User: The target is a cupin type-2 domain-containing protein from Bacillota.

Target sequence: MVSTEKNELGLLFQGPNFVVVKKGGKAGEKVENHNHPEANVVFTVVKGKVDVQLNQEEQHVLTPGTVLHFNGDNFIQATLVEDSEFIVTLVHKPE

Starting minibinder: MNFYDLKGFSRRAREFAMYVMAIVFFSTGAREMRRELEELMRQYANDPEAMRVLEKMREYLRPYFEELDNQ

Co-folded model of the target and the binder:
Amino acid sequence: MVSTEKNELGLLFQGPNFVVVKKGGKAGEKVENHNHPEANVVFTVVKGKVDVQLNQEEQHVLTPGTVLHFNGDNFIQATLVEDSEFIVTLVHKPE
Amino acid sequence: MNFYDLKGFSRRAREFAMYVMAIVFFSTGAREMRRELEELMRQYANDPEAMRVLEKMREYLRPYFEELDNQ
């Protein structure tokens, strides 16, 4: 087969230059501040509402279907405003 | 201090570190971070190079895990 589909929480795909994870949690839970300097980050909300802060400054309140991209040098932290699920795709930067 | 300071690690280990960072840090809360890390350590227990990366992550996360144990 030339394709694979997945919908479970956890690691969805690990390719040569990309990683895709699906995560989620309850209202009030937090994603701790961190960065991904080797990658571009694509953050997609699939359920709920997620309050994302970049560099502890730039705030984005994301709802299902909204996609946020940022350079992985920047730091992300987040709070789940309600029970939420989201997908993070990391794409390796060119050398 | 910085998890991405991977001096002495192979390219394979550095790629694994990106995966580890993603699966652990996008977890919501220190309990889930610990659960994910423990699962990875079980999965890769017989891979010394991967375990070096996972041990580095465990040290990086020590303050978060100590906070859980003190609750």

Model: All structures and binding effects here are computer predictions, not measurements.

User: What happens with valine in place of the binder's Ala22 and leucine in place of Glu36? Ala22 grazes target Val19, Val21, His36 and Leu90, while Glu36 forms a salt bridge with target Lys23.

Model: Computed binding goes down, and no reliable pose emerges. Crowding at position 22 or the removal of Glu36's charge could be responsible.

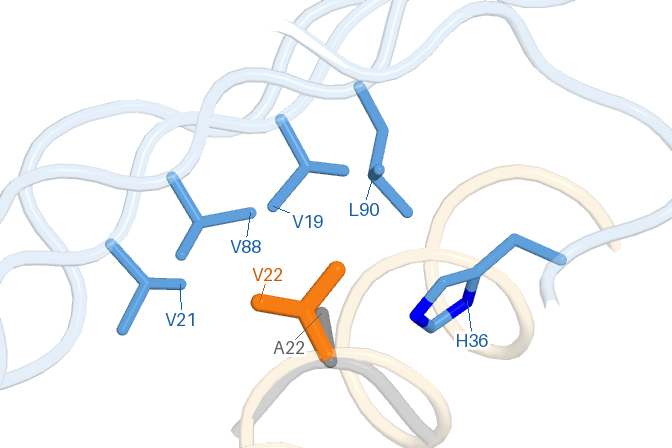
Valine in place of Ala22, with the old side chain gray, the new one orange, and target residues including Val19, Val21 and Leu90 blue. Only one of the repeated predictions is pictured each time, with dashes for its possible hydrogen bonds; some don't hold up in repeat predictions, and the text doesn't count them.

User: And glutamine in place of Met21, with threonine in place of Phe26? Both original residues touch target His34 and His36, and Phe26 also reaches Val31, Phe43, Ile76, Phe86 and Val88.

Model: Computed binding drops. Gln21 hydrogen-bonds to the target's Asn35 backbone, while Thr26 touches target Val21, Lys23 and Val88. Threonine probably cannot fill the ring's largely hydrophobic pocket, though either mutation may contribute.

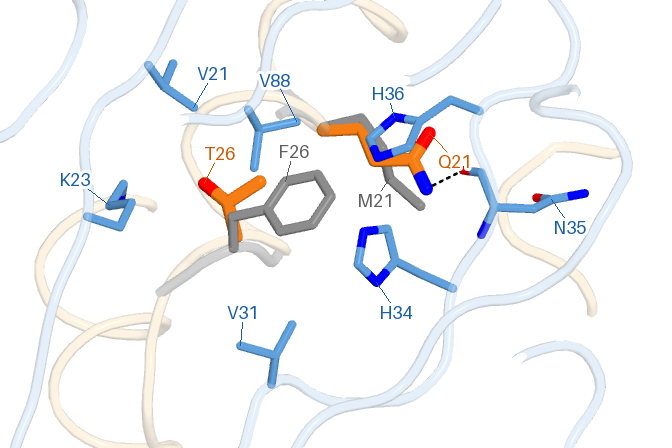
Glutamine in place of Met21 and threonine in place of Phe26, with target His34, Asn35, His36 and Val88.

User: What about lysine in place of Phe25, which lies against target Glu32 and His34?

Model: Computed binding holds steady. Lysine keeps the His34 contact but not the one to Glu32, suggesting that the ring is dispensable.

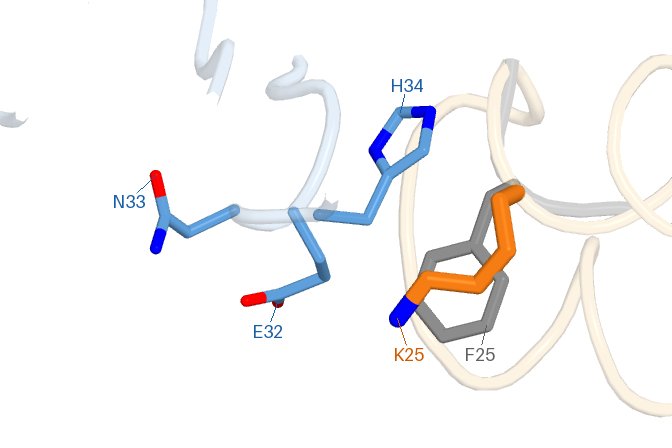
Lysine in place of Phe25, beside target Glu32, Asn33 and His34.

User: Methionine in place of Tyr4, with lysine in place of the pocket residue Phe26? From its loop, Tyr4 touches target Pro37 and hydrogen-bonds to the Asn35 backbone.

Model: Computed binding falls sharply, and the binder cannot be placed with confidence. Burying a charge in that pocket is probably costly, although the effect of losing Tyr4 is mixed in.

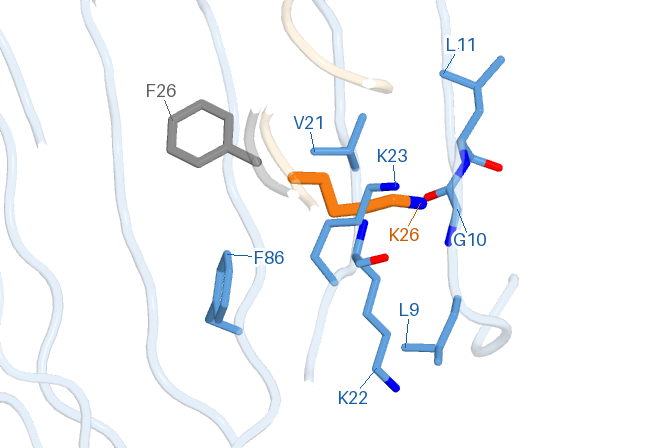
Lysine in place of Phe26, overlaid on the parent pose, with target Val21, Lys23 and Phe86.

User: How does isoleucine fare in place of Thr28? This loop threonine hydrogen-bonds to target Glu29 and the Gly24 backbone, and touches Leu80 and Phe86.

Model: It lowers computed binding. Isoleucine still meets target Glu29 and Phe86 but loses Leu80 and the hydrogen bonds, and may be too bulky to settle in.

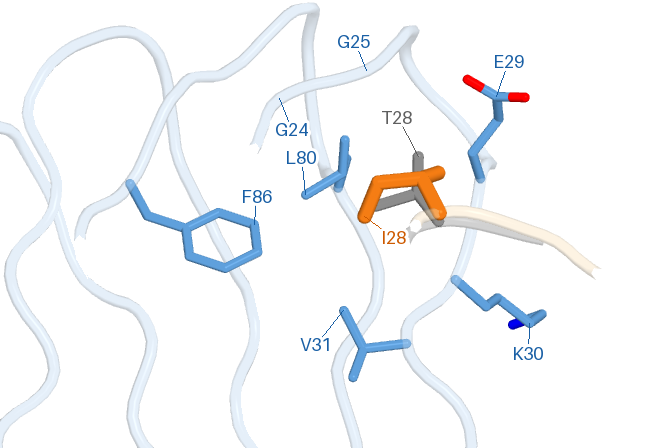
Isoleucine in place of Thr28, among target Gly24, Glu29, Leu80 and Phe86.

User: Binder Ser27 hydrogen-bonds to target Lys23, Glu36's partner. What about alanine in place of Ser27 and asparagine in place of Glu36?

Model: Computed binding goes down, leaving the pose uncertain. Removing both hydroxyl and charge plausibly leaves that lysine short of polar partners.

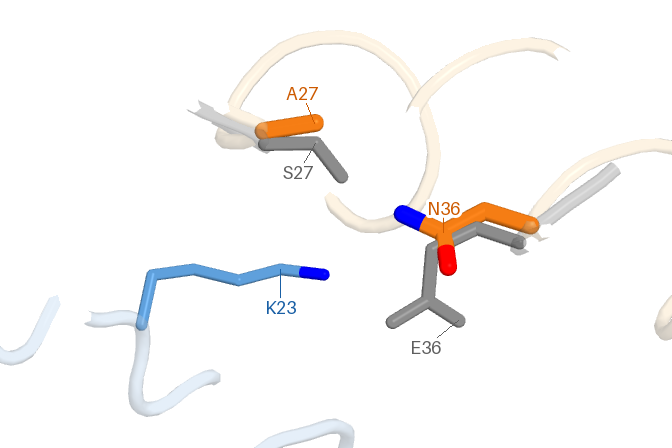
Alanine in place of Ser27 and asparagine in place of Glu36, with target Lys23.

User: Arginine in place of the lightly touching Ala22, and serine in place of Phe26 in the pocket?

Model: There is a large fall in computed binding, with no dependable pose. Arginine likely brings bulk and charge to a nonpolar surface while serine leaves the pocket empty, but their effects cannot be separated.

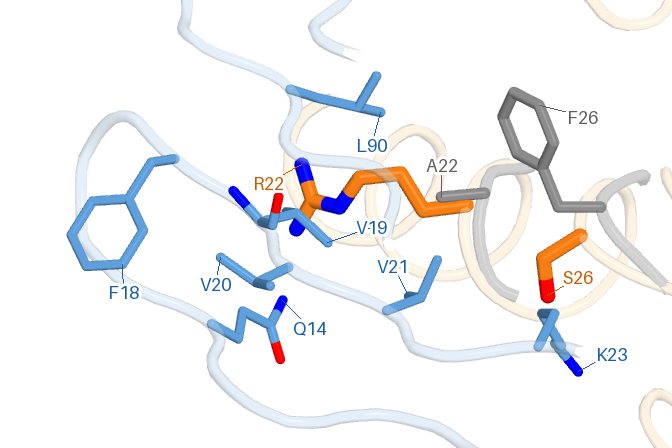
Arginine in place of Ala22 and serine in place of Phe26, overlaid on the parent pose, with target Val19, Val21 and Leu90.

User: What about glutamine in place of Ser27 and lysine in place of Thr28, the loop residues that hydrogen-bond to target Lys23, Gly24 and Glu29?

Model: Computed binding goes down steeply. The new contacts are unresolved, but this closely fitted loop may lack room for longer side chains.

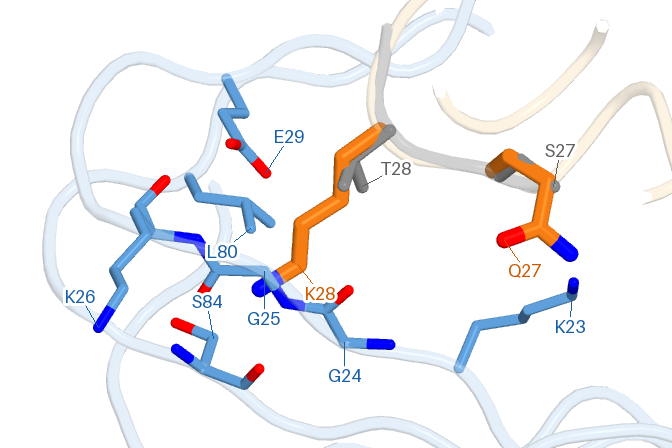
Glutamine in place of Ser27 and lysine in place of Thr28, overlaid on the parent pose, with target Lys23, Gly24 and Glu29.

User: And phenylalanine in place of Tyr4, which contacts target Asn35 and Pro37?

Model: Computed binding is essentially unchanged. Phe4 makes no lasting target contact, so the tyrosine's hydrogen bond seems to add little in this parent sequence.

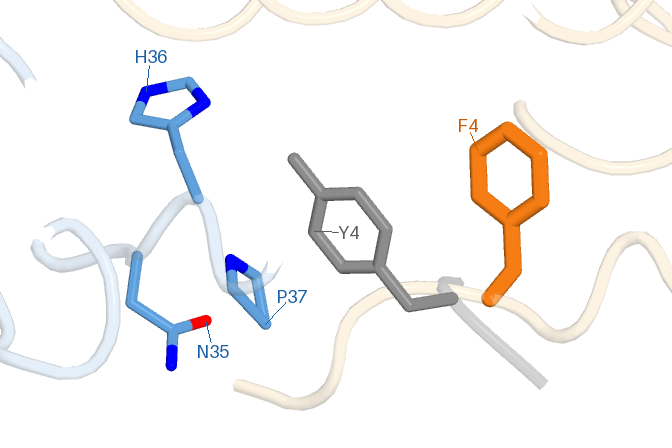
Phenylalanine in place of Tyr4, with target Asn35, His36 and Pro37.

User: Histidine in place of Arg11, which has no stable target contact, and alanine in place of Phe25, next to target Glu32 and His34?

Model: Computed binding stays level. His11 finds no steady partner either, and Ala25 still touches target His34, again suggesting that position 25 needs little bulk.

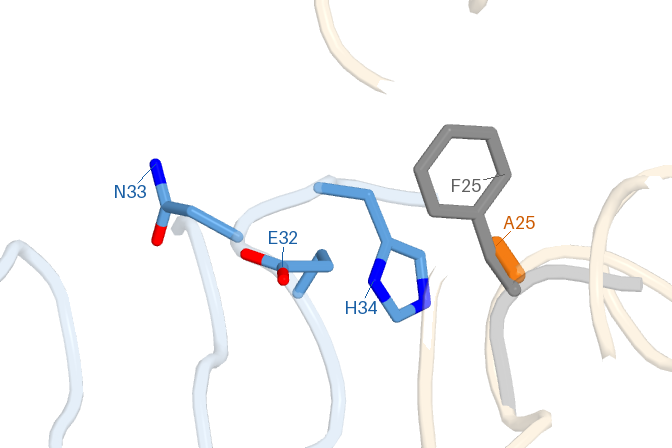
Alanine in place of Phe25, beside target Glu32, Asn33 and His34.

User: What about leucine in place of Ala22, facing target Val19 and Val21, and proline in place of Phe25, facing His34?

Model: This mutant's computed binding goes down, and its placement is unclear. Leucine may crowd the target's strands, and proline, lacking a backbone NH, may disturb the binder's first helix.

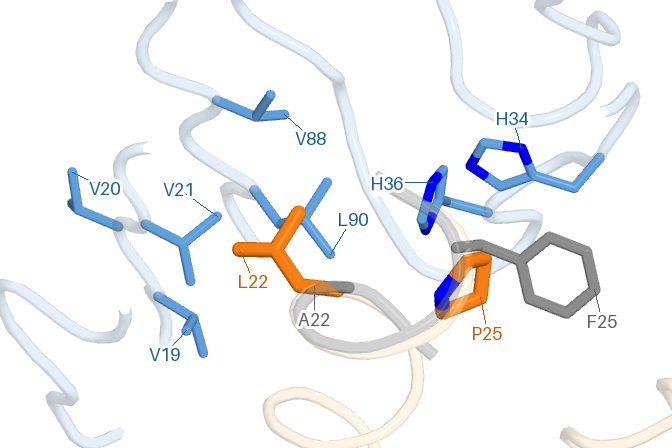
Leucine in place of Ala22 and proline in place of Phe25, with target Val19, Val21, His34 and Leu90.

User: Valine in place of both Tyr19 and Thr28? Tyr19 rests on target Leu11 and Gln14, and Thr28 hydrogen-bonds to target Gly24 and Glu29.

Model: Computed binding goes up, and this mutant becomes the parent sequence. Val19 keeps the Gln14 contact, while Val28 nestles among target Gly24, Gly25, Glu29, Lys30, Leu80 and Phe86. Being threonine-sized, valine may fit where isoleucine does not, though the gain could come from either mutation.

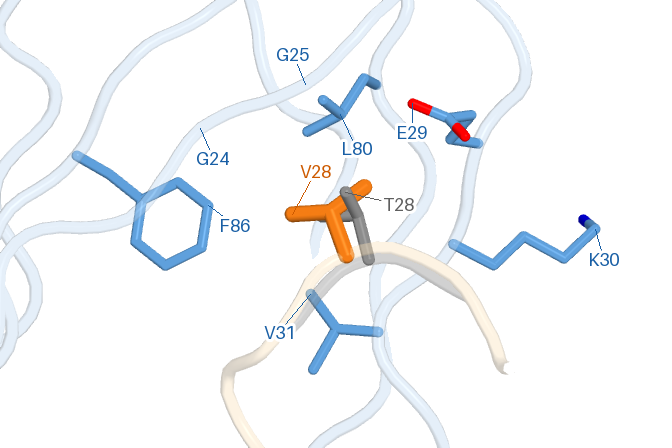
Valine in place of Thr28, among target Gly24, Glu29, Leu80 and Phe86.

User: On that parent, what about tyrosine in place of Ala22, which skims the target's strands, and lysine in place of Phe25, against target Glu32 and His34?

Model: Computed binding declines. Tyr22 reaches target Val19, His36 and Leu90 and hydrogen-bonds to His92, and Lys25 keeps His34, but binder Tyr4 loses target Asn35. Lys25 alone is neutral in the earlier parent, so tyrosine's bulk is the likelier cause, despite its added contacts.

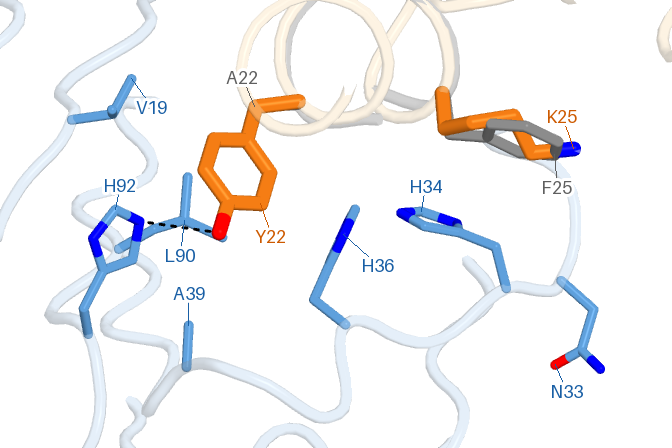
Tyrosine in place of Ala22 and lysine in place of Phe25, with target Val19, His34, Leu90 and His92.

User: Methionine in place of Glu15, which has no steady target partner, and leucine in place of Phe25, beside target Glu32 and His34?

Model: Computed binding rises, and both mutations join the parent sequence. Met15 brushes the target from Gly15 to Val19, Leu25 keeps His34, and binder Met18 gains target Phe18 and Leu90. Better nonpolar packing along the helix may explain it, but neither mutation is tested alone.

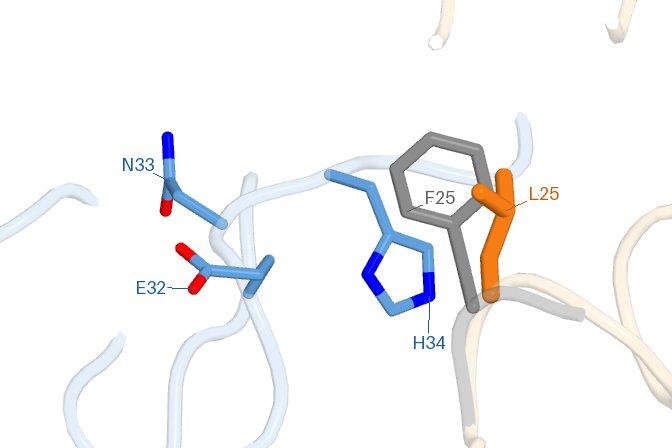
Leucine in place of Phe25, beside target Glu32, Asn33 and His34.

User: What about glycine in place of Tyr4, which holds target Asn35 and Pro37, and glutamine in place of Met33, which meets target Glu32 from the second helix?

Model: Computed binding goes down. Gly4 only grazes target Pro37 and Glu38, and Gln33 scarcely reaches Glu32. Since phenylalanine is tolerated at position 4, a floppier loop or lost packing seems a likelier cause than lost hydrogen bonds.

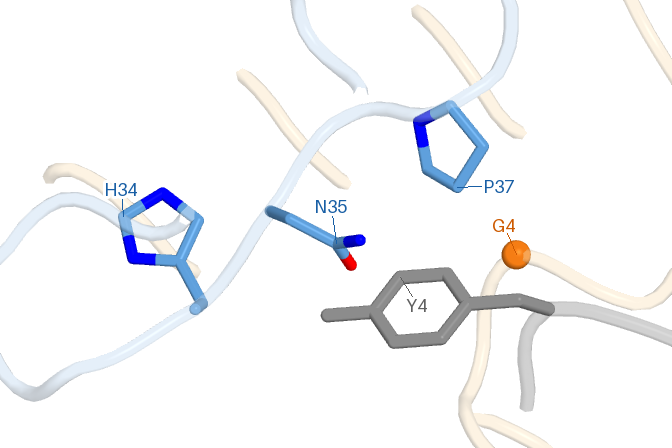
Glycine in place of Tyr4, with target His34, Asn35 and Pro37.

User: And tryptophan in place of Ile23, which touches target Leu11 and hydrogen-bonds through its backbone to target Lys23?

Model: Computed binding plunges. Trp23 keeps both interactions, so the contacts do not explain the loss.

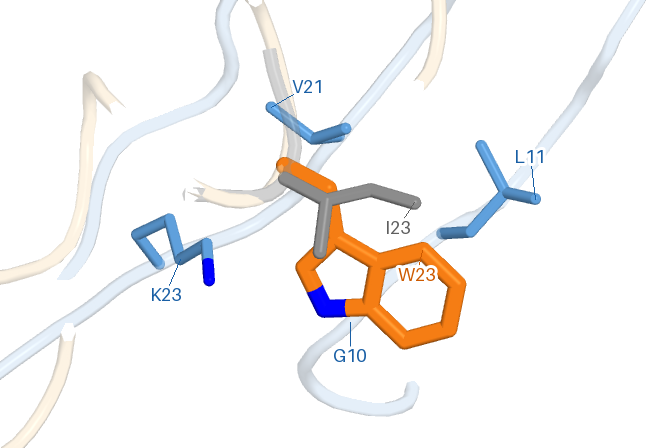
Tryptophan in place of Ile23, with target Gly10, Leu11, Val21 and Lys23.

User: What about alanine in place of Met21, which leans on target His36?

Model: Computed binding goes up, and the mutation is kept. Ala21 hardly reaches His36, but binder Tyr4 now hydrogen-bonds to that histidine and packs against it and target Glu38. The smaller side chain probably makes room for the tyrosine.

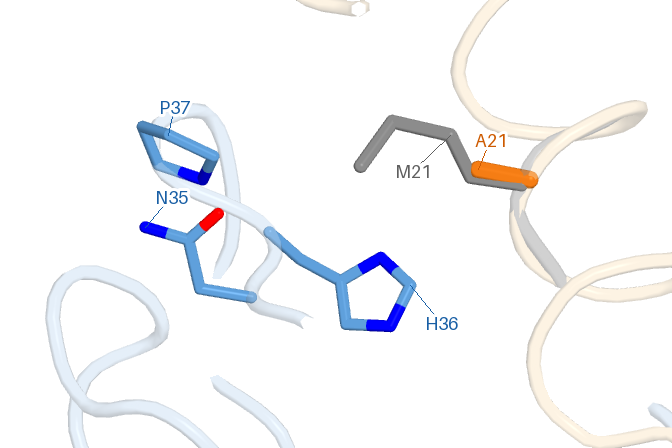
Alanine in place of Met21, with target Asn35, His36 and Pro37.

User: Which design is best overall?

Model: The one combining Met15, Val19, Ala21, Leu25 and Val28. Its computed binding is far above the starting binder's, and its interface is confidently predicted.

Its sequence: MNFYDLKGFSRRARMFAMVVAAIVLFSVGAREMRRELEELMRQYANDPEAMRVLEKMREYLRPYFEELDNQ

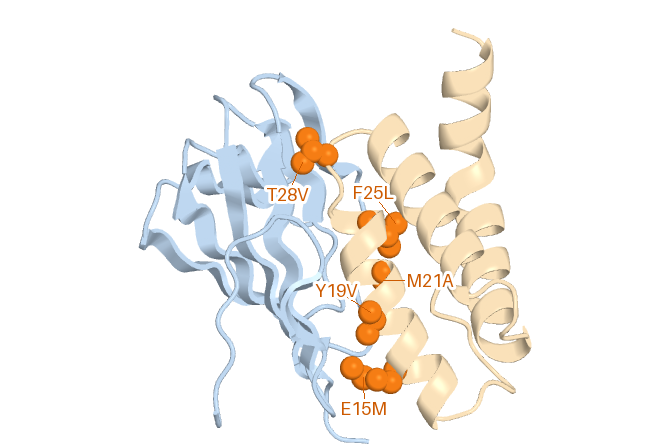
The whole final complex, with the target pale blue, the binder pale orange and side chains that differ from the start as orange spheres.

User: What does this target want from a binder?

Model: The predictions favor a hydrophobic helix face, with Phe26 in the pocket lined by target His34, His36, Phe43, Ile76, Phe86 and Val88, and with binder Met18, Val19, Ala22 and Ile23 along the target's strands. Alanine suits position 21, apparently letting Tyr4 reach target His36. Position 25 tolerates several side chains, with leucine favored alongside Met15.

In the following loop, they favor a compact valine at 28, against target Leu80 and Phe86, with binder Gly29 bonded backbone to backbone to target Lys30. Target Lys23 is met by a hydroxyl from binder Ser27 and negative charges from binder Glu32 and Glu36.

The predictions argue against tryptophan at 23 and isoleucine at 28. Less certainly, because the mutations come in pairs, they also disfavor enlarging Ala22, polar or charged residues at 26, long side chains at 27 and 28, proline at 25, glycine at 4, and stripping target Lys23 of its partners.